Engineer: A lone tryptophan stands out in this mostly helical site on farnesyl pyrophosphate synthase from Nematocera, which also holds many charged residues. Our binder is a nanobody.

The target sequence is: MEQYKTIAIHKTGSGYYLTIASALHLAGYTSPEIFQQAKEILLDIGLFFQIQDDFIDCFGDPKLTGKIGTDIKDGKCTWLSVTCVQRATDAQKEIMREYFGKDDTKAVARVKQLYEELCLPDIYATYEEEFSKRIKRQIDQISQKIPGKIFLFILDKIFKRNL

The starting binder is: QVQLQESGGGLVQPGGSLRLSCAASGSIDSNYPFGWYRQPPGKQREWVATISSKGKTRYADSVKGRFAISRDNAKNTVYLQMNDLKPEDTAVYYCNANSYSGTSWGQGTQVTVSS

In silico complex, binder last:
């Protein structure tokens, strides 16, 4: 999990960081403390989107996503596969060893069933709810130091998802 | 962190019934998903049933139609109603709670199905 989070943060957070830093400088807000707070919010958002993309690949409606998920058959290291292995019993880990990463419809279905047996969709929903509450609090706190309109405008431009 | 305590195990004859309870404490928050697992003598721990935070249930094929998992969120308690018990149901039964931060396990309660 920690290695997964590190990779996800580096992949997605850097672009947002540059965008927000530029906007803050143009608006005259150059405090290192405000910059660090914005960075933390951005990295958290980047991680959330990576976890969401992993979840949607497996449990998203193909009609809404426009694609069929492949992460299980490709044996990808995802939030789902990592969380599954962390919480699995030895018997459940044997199911992952037998079926994970195989280009076979029945094998993919068995792994997906195991994710449901471990309640990973429910764990994701709880994480999504807690993330939404946390990020709103962090934005409210930084808005006391900068005009909240600037920060929320940047977030709206970057994110088109319902947060 | 969540602390879990199972109860309700015991000795029962084949065809009998037991109701297991799992009391959760120490956790403040939220409706966690819960599961029941069992470890038969000399075997690995195996999944029995899961209940989501919204009450959706799933069962292993070996217990489907005989066992019912339920929850009382006001009491932070999860139940496993076990009917039509068979000797192969003899095991130590464990509950667990799954949060986004990790899994907590109880200490287990013995269920013995014997004449």
């Amino acid at each position: 999990m920690e290695q997964y989070k590190t990779i996800a943060i580096h992949k997605t957070g850097s672009g947002y960081y540059l965008t927000i830093a530029s906007a803050l400088h143009l608006a005259g807000y150059t405090s290192p403390e405000i910059f660090q707070q914005a960075k933390e919010i951005l990295l958290d958002i980047g991680l959330f989107f990576q976890i969401q993309d992993d979840f949607i690949d497996c449990f998203g409606d193909p009609k809404l996503t426009g694609k069929i998920g492949t992460d299980i058959k490709d044996g990808k290291c995802t939030w789902l596969s990592v969380t599954c292995v962390q919480r699995a019993t030895d018997a459940q880990k044997e199911i992952m060893r037998e079926y994970f990463g195989k280009d076979d419809t029945k094998a993919v279905a068995r792994v997906k069933q195991l994710y449901e047996e471990l309640c990973l969709p429910d764990i994701y929903a709880t994480y999504e709810e807690e993330f939404s509450k946390r990020i709103k609090r962090q934005i409210d706190q930084i808005s006391q130091k900068i005009p909240g309109k600037i920060f929320l405008f940047i977030l709206d431009k970057i994110f088109k998802r319902n947060l | 962190q969540v602390q879990l305590q199972e109860s309700g195990g015991g000795l029962v004859q084949p065809g009998g019934s037991l109701r297991l309870s799992c009391a959760a404490s120490g956790s403040i928050d939220s409706n966690y998903p819960f599961g029941w697992y069992r470890q038969p003598p000399g075997k690995q721990r195996e999944w029995v049933a899961t209940i989501s935070s919204k009450g959706k249930t799933r069962y292993a094929d070996s217990v489907k139609g005989r066992f019912a998992i339920s929850r009382d969120n006001a009491k932070n308690t999860v139940y496993l109603q076990m009917n039509d018990l068979k000797p192969e149901d003899t095991a130590v039964y464990y509950c667990n709670a799954n949060s986004y931060s990790g899994t907590s396990w109880g200490q287990g309660t013995q269920v013995t199905v014997s004449s």

How does it sit?

Analyst: Every structure and outcome here is a prediction, and none comes from a binding measurement. Numbering runs sequentially along each chain, without an antibody scheme. In CDR2, Thr50, Ser53 and Arg58 meet target Glu117, Asp122 and Glu116, respectively. In CDR3, Ser99 and Tyr100 hydrogen-bond through their backbones to target Arg87, and Tyr100 rests against target Tyr127.

Engineer: What does p.Ser52Lys + p.Tyr100Lys do?

Analyst: It scores far below the starting design, which remains the current lead. Lys52 in CDR2 forms a salt bridge with target Asp122, but Lys100 loses the tyrosine's contacts and sits near the like-charged target Arg134. The pose shifts, and Thr50 and Ser53 lose their hydrogen bonds, plausibly outweighing the new bridge.

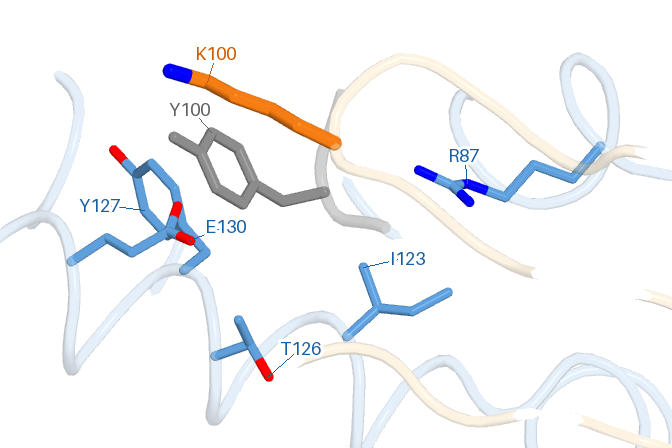
Binder p.Tyr100Lys near target Arg87 and Tyr127, with the old side chain gray, the new one orange and target residues blue. Only one of the repeated predictions is pictured each time, with dashes for its possible hydrogen bonds; the discussion ignores those that don't recur across predictions.

Engineer: And p.Arg58Asn + p.Tyr100Ala?

Analyst: That mutant scores about level with the lead. Asn58 gives up the salt bridge to target Glu116. Ala100 no longer packs against target Tyr127 but keeps its backbone bond to Arg87. Neither long side chain seems essential at this stage.

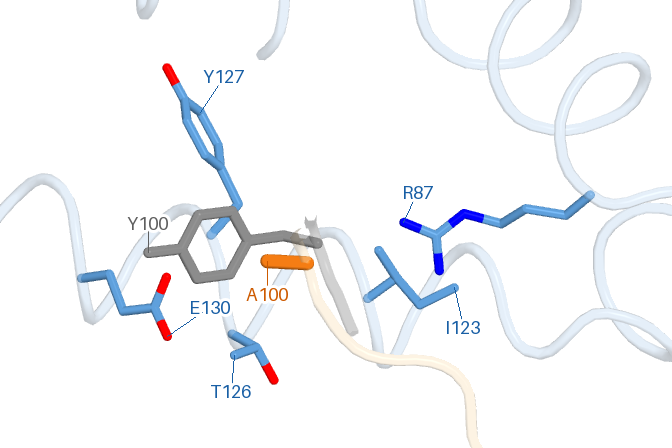
Binder p.Tyr100Ala near target Arg87 and Tyr127.

Engineer: What about p.Tyr100Glu + p.Ser101Gln?

Analyst: There is no real change. Glu100 preserves both the bond to target Arg87 and the packing against Tyr127, while Gln101, like the serine, only grazes Arg87.

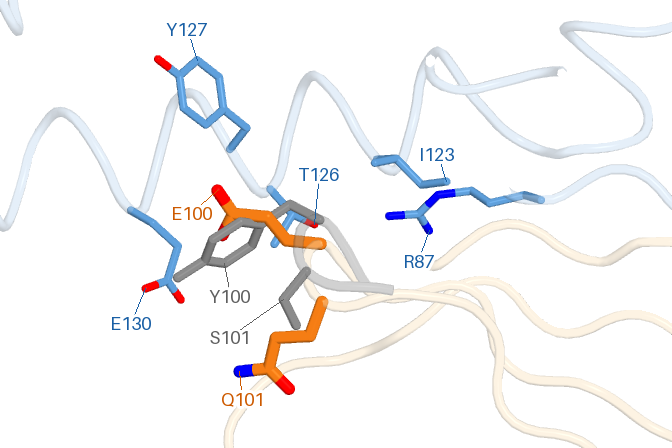
Binder p.Tyr100Glu + p.Ser101Gln near target Arg87, Tyr127 and Glu130.

Engineer: How does p.Ser52Ile + p.Thr103Asp fare?

Analyst: It roughly ties with the lead. Ile52 packs against target Asp122, which the serine only brushed, and Asp103 in CDR3 loses the threonine's faint touch on target Arg87. The pose differs, so the added packing is hard to judge.

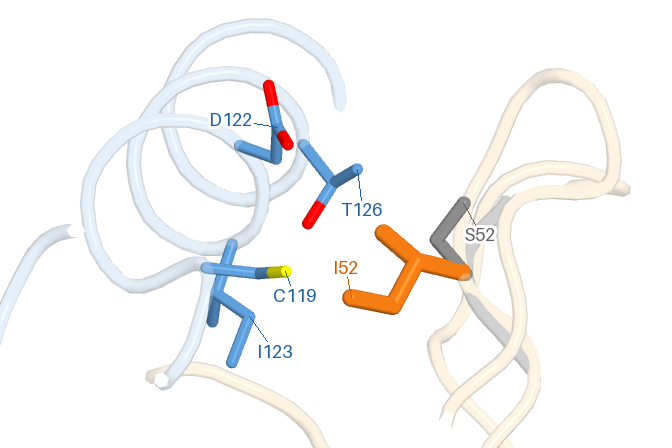
Binder p.Ser52Ile near target Cys119 and Asp122, with the old binder laid onto the new pose.

Engineer: What comes of p.Lys54Arg + p.Tyr100Phe + p.Ser101Tyr?

Analyst: The score is about the same. Phe100 keeps the Arg87 bond and nestles against target Ile51, Tyr127 and that lone tryptophan, Trp79, a hydrophobic group suited to a ring. Tyr101 and CDR2's Arg54 only skim the target. The contacts don't explain why the extra packing brings no gain.

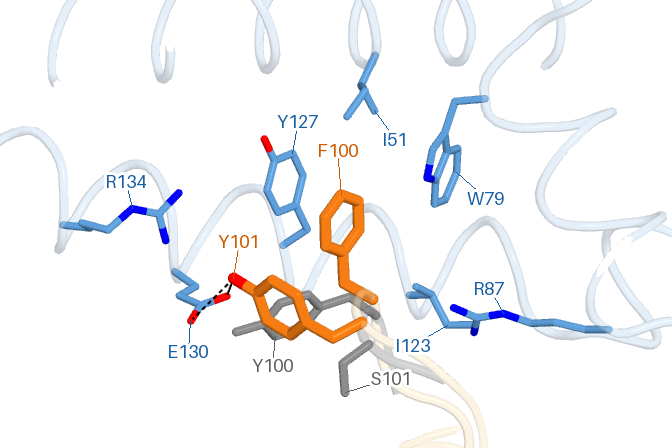
Binder p.Tyr100Phe + p.Ser101Tyr near target Ile51, Trp79, Tyr127 and Glu130.

Engineer: And p.Tyr100Gln + p.Thr103Glu?

Analyst: This falls far below the lead. Gln100 still lies against target Tyr127 but loses the backbone bond to Arg87. Glu103 now packs on that arginine, and binder Asn98 hydrogen-bonds to it. The lost bond may matter, since all the level-scoring replacements at 100 keep it.

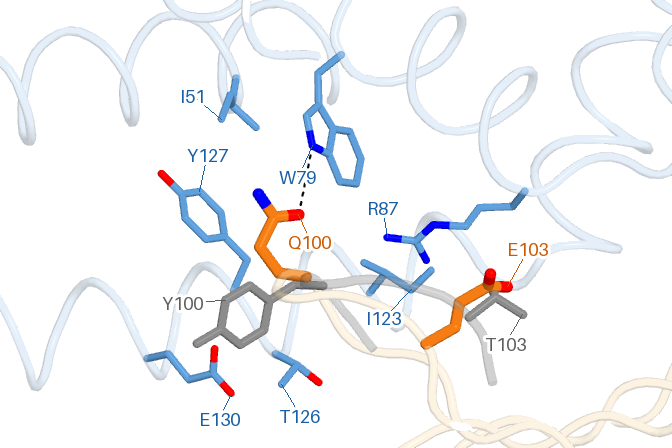
Binder p.Tyr100Gln + p.Thr103Glu near target Arg87 and Tyr127.

Engineer: What happens with p.Arg58Asn + p.Asn98Ser + p.Ser99Asp?

Analyst: It scores above the starting design and becomes the current lead, carrying all three edits forward. Asn58 moves from target Glu116 to pack against Glu117, and binder Lys56 takes over the Glu116 salt bridge. Ser98 retains the contact with target Ile123, while Asp99 keeps the Arg87 bond and adds packing on Thr126. Binder Tyr100 gains a backbone bond to Thr126, and framework Gln44 bonds to target Asp90. No single edit can take the credit.

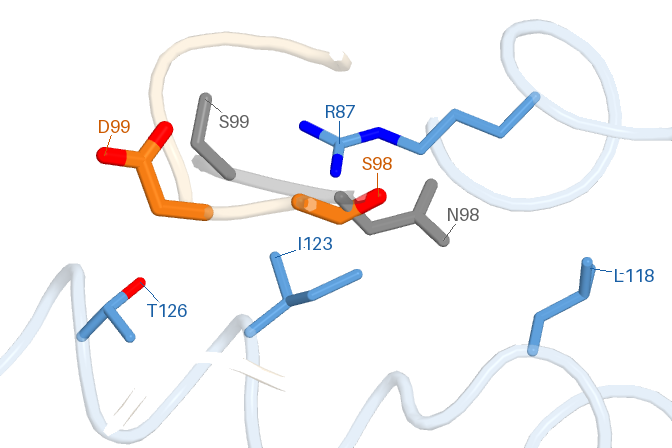
Binder p.Asn98Ser + p.Ser99Asp near target Arg87, Ile123 and Thr126.

Engineer: From there, what does p.Ser98Asn + p.Tyr100Arg give?

Analyst: A score below the new lead. Restored Asn98 barely reaches target Ile123. Arg100 forms a salt bridge with target Glu130 but sheds the tyrosine's packing and its Thr126 bond. The binder's Lys56 bridge and Gln44 bond also go, so one new charge pair apparently cannot cover the losses.

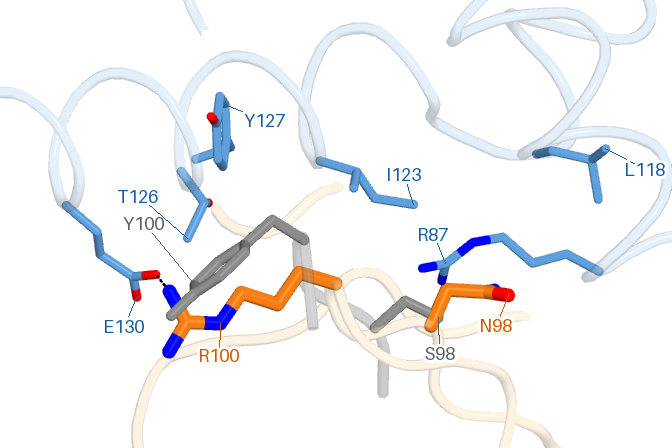
Binder p.Ser98Asn + p.Tyr100Arg near target Ile123, Thr126 and Glu130.

Engineer: What about p.Pro33Ser + p.Ser53Asn + p.Asn58Arg?

Analyst: It also comes in below the lead. In CDR1, Ser33 keeps the proline's contact with target Cys119 but not with Asp122. Asn53 trades two hydrogen bonds to Asp122 for one to target Thr126. Arg58 regains the Glu116 bridge as Lys56 loses it. The looser hold on Asp122 is a plausible cost.

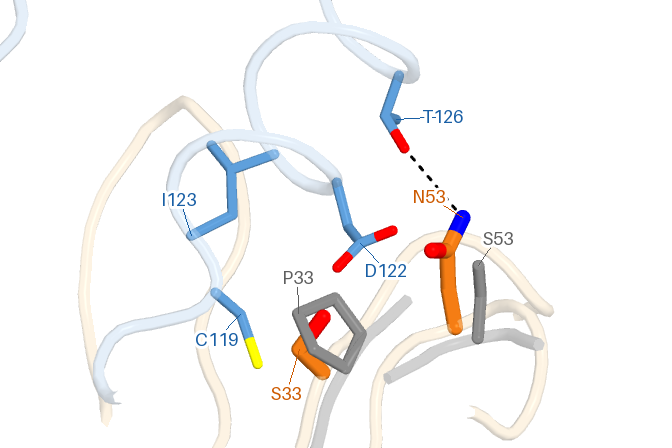
Binder p.Pro33Ser + p.Ser53Asn near target Cys119, Asp122 and Thr126.

Engineer: And p.Ser53Asn + p.Tyr100Phe + p.Gly102Phe?

Analyst: That mutant lands far below the lead. Phe100 reaches target Ile51 and Trp79 but drops the Thr126 bond, and Phe102, like the glycine, hardly meets Arg87. Asn53 again loses both bonds to target Asp122, suggesting that the shorter serine fits that carboxylate better.

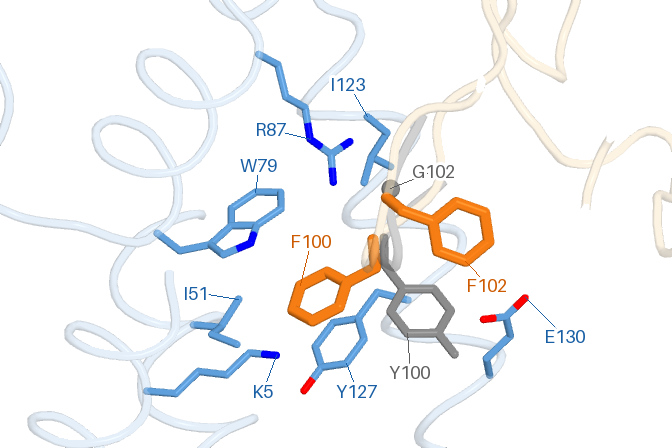
Binder p.Tyr100Phe + p.Gly102Phe near target Ile51, Trp79, Arg87 and Tyr127.

Engineer: How does p.Thr50Asp + p.Asp99Ser + p.Tyr100Gln do?

Analyst: It scores far below, with no dependable pose from which to read new contacts. In the lead, Thr50 bonds to the backbone of target Glu117 and packs on Cys119, while Asp99 and Tyr100 meet Arg87 and Thr126. An aspartate at 50 could be unwelcome beside that acidic stretch, but that is conjecture.

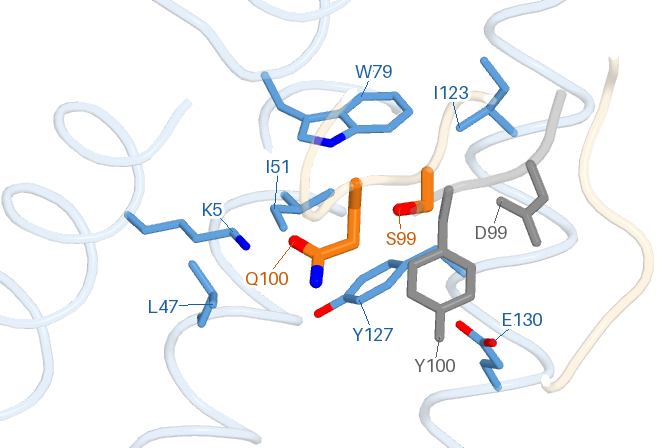
Binder p.Asp99Ser + p.Tyr100Gln with target Ile51, Trp79 and Tyr127.

Engineer: What of p.Ser52Leu + p.Ser98Gly + p.Tyr100Phe?

Analyst: Again the score is far below the lead, and the placement is uncertain. Leucine adds bulk where Ser52 skims target Cys119 and Asp122, and phenylalanine removes Tyr100's hydroxyl. Glycine removes the side chain beside target Ile123 and might loosen CDR3, though the cause is unresolved.

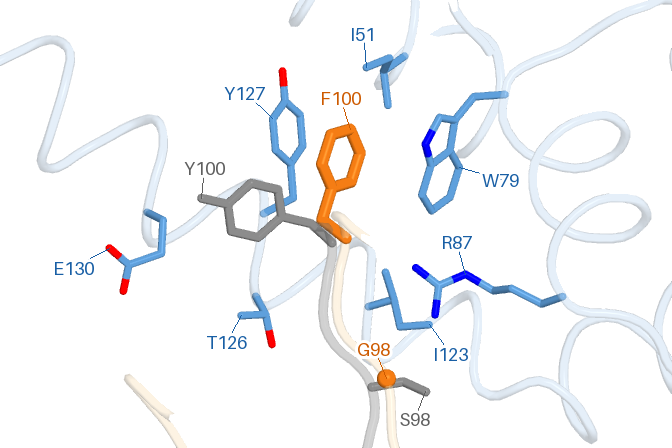
Binder p.Ser98Gly + p.Tyr100Phe with target Arg87, Ile123 and Tyr127.

Engineer: And p.Ile51Val + p.Gly102Pro?

Analyst: This one drops far below the lead and has no reliable pose. The binder's own Ile51, in CDR2, only brushes target Cys119, as Gly102 does Arg87, so contacts explain little. Proline restricts the backbone and may disturb the shape of CDR3.

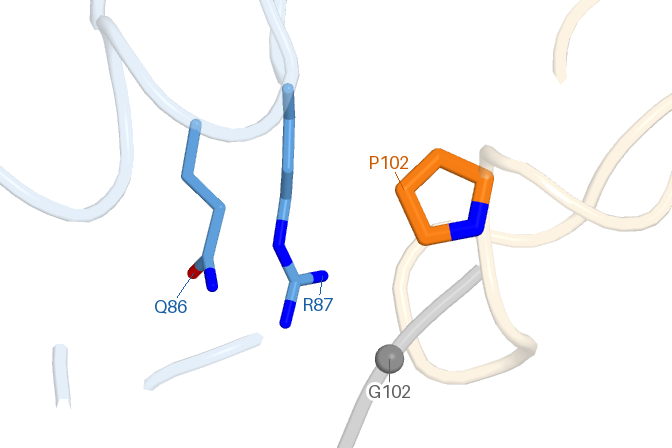
Binder p.Gly102Pro near target Gln86 and Arg87, with the mutant laid onto the earlier design's pose.

Engineer: What does p.Tyr100Arg + p.Thr103Arg do?

Analyst: It scores far below the lead. Arg100 bridges to target Glu130 but loses the Thr126 contacts, and Arg103 goes from grazing target Arg87 to bonding with its backbone. Meanwhile binder Asp29 sits near the like-charged Glu130, and Gln44 leaves target Asp90. Those changes may cancel the gains.

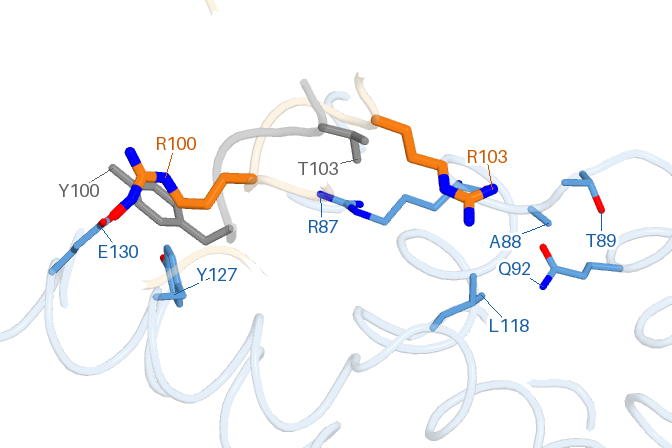
Binder p.Tyr100Arg + p.Thr103Arg near target Arg87, Tyr127 and Glu130.

Engineer: How about p.Asn31Ser + p.Ser101Tyr?

Analyst: This mutant scores above the lead and replaces it, with both edits kept. Ser31 in CDR1 makes a backbone bond to target Thr126, which the asparagine scarcely reached. Tyr101 swaps a faint Arg87 contact for packing on target Tyr127 and a hydrogen bond to Glu130, suiting a ring tipped with a hydroxyl. Binder Tyr100 now packs on target Ile51 and Trp79, although the Gln44 contacts and Asp99's packing on Thr126 disappear. Tyr101 made only light contacts in the earlier, level-scoring mutant, so its value may depend on context.

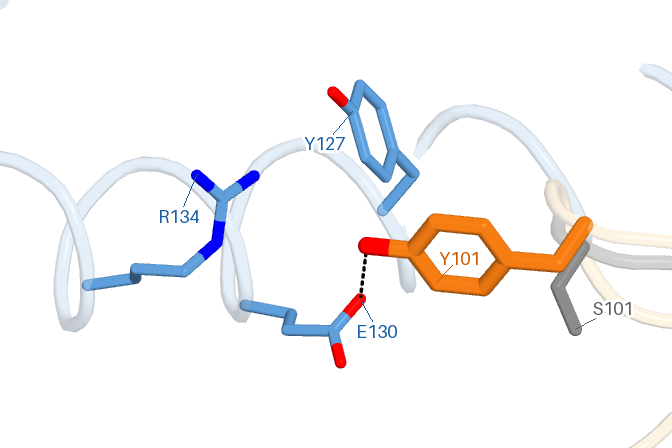
Binder p.Ser101Tyr near target Tyr127, Glu130 and Arg134.

Engineer: On that lead, what does p.Pro33Met + p.Tyr100Trp + p.Thr103Asp give?

Analyst: A score far below it, with no trustworthy pose. Pro33 was packed against target Cys119 and Ile123, and Tyr100 against Ile51, Trp79 and Tyr127, while Thr103 was peripheral. Larger side chains might crowd the two packed positions, but the edits cannot be separated.

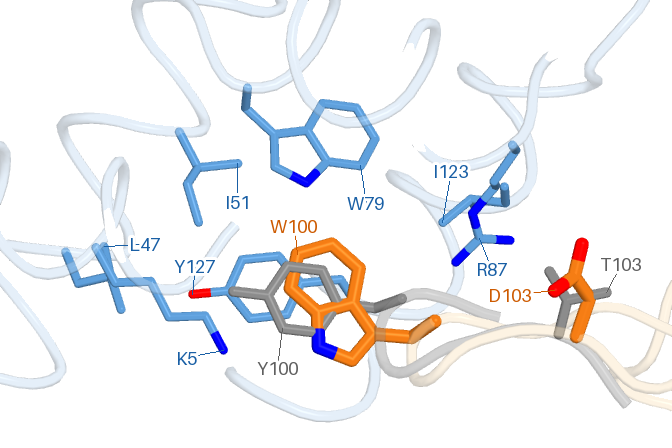
Binder p.Tyr100Trp + p.Thr103Asp with target Ile51, Trp79, Arg87 and Tyr127.

Engineer: And p.Ser31His + p.Ile51Leu?

Analyst: The pair scores far below the lead. His31 loses the Thr126 bond and finds no lasting target contact, while binder Leu51 still just brushes target Cys119. Pro33, Ser52 and Asn58 each lose packing, which suggests that CDR1 and CDR2 seat less well.

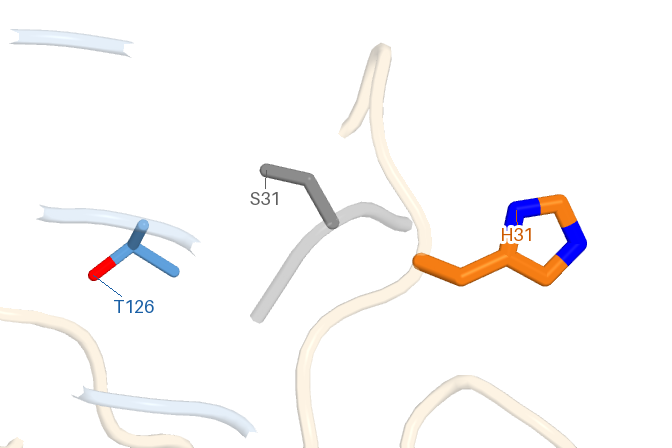
Binder p.Ser31His with target Thr126.

Engineer: What happens with p.Lys56Asn + p.Tyr100Leu?

Analyst: It sits far below the lead. Neutral Asn56 loses the salt bridge to target Glu116. Leu100 keeps the Arg87 bond but leaves target Ile51 and Trp79, lying against Ile123, Thr126, Tyr127 and Glu130, and binder Tyr101 loses its packing on Tyr127. The missing charge or the missing ring could be responsible.

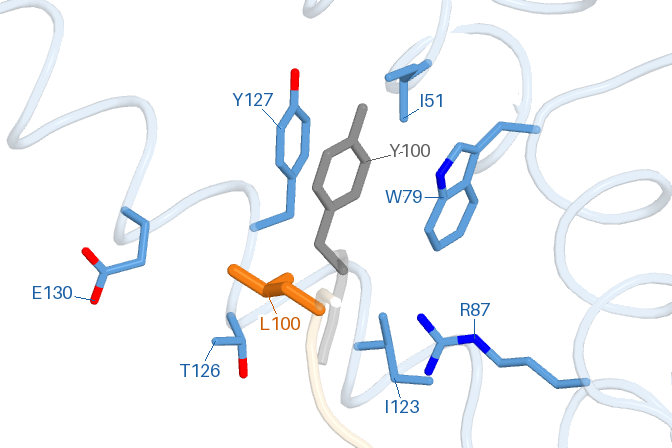
Binder p.Tyr100Leu near target Ile51, Trp79, Tyr127 and Glu130.

Engineer: Which design is best overall?

Analyst: The one with p.Asn31Ser + p.Arg58Asn + p.Asn98Ser + p.Ser99Asp + p.Ser101Tyr. It scores far above the start, and its interface is confidently predicted.

Its sequence is: QVQLQESGGGLVQPGGSLRLSCAASGSIDSSYPFGWYRQPPGKQREWVATISSKGKTNYADSVKGRFAISRDNAKNTVYLQMNDLKPEDTAVYYCNASDYYGTSWGQGTQVTVSS

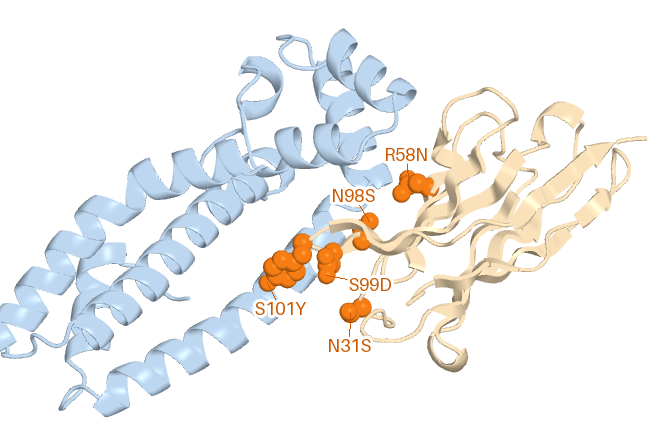
The whole final complex, with the target pale blue, the binder pale orange and side chains that differ from the start as orange spheres.

Engineer: So what does this target want from a binder?

Analyst: The predictions favor compact residues along the target's Cys119 to Thr126 stretch: Ser31 bonding to Thr126, Pro33 and Ser98 packing on Ile123, Thr50 against Cys119, and Ser53 bonding twice to Asp122. Lys56 supplies a positive partner for target Glu116, while Asn58 and framework Trp47 pack on Glu117.

In CDR3, they favor backbone bonds from Asp99 and Tyr100 to target Arg87, followed through with aromatic packing: Tyr100 against target Ile51, Trp79 and Tyr127, and Tyr101 against Tyr127, bonding to Glu130. The starting design tolerates other residues at 100, but every later mutant replacing that tyrosine scores lower.

They argue against lysine or arginine at 100, asparagine at 53, replacing Pro33 or Gly102, and buying a salt bridge at the cost of existing bonds and packing. Since every mutant combines edits, these single-position preferences remain inferences.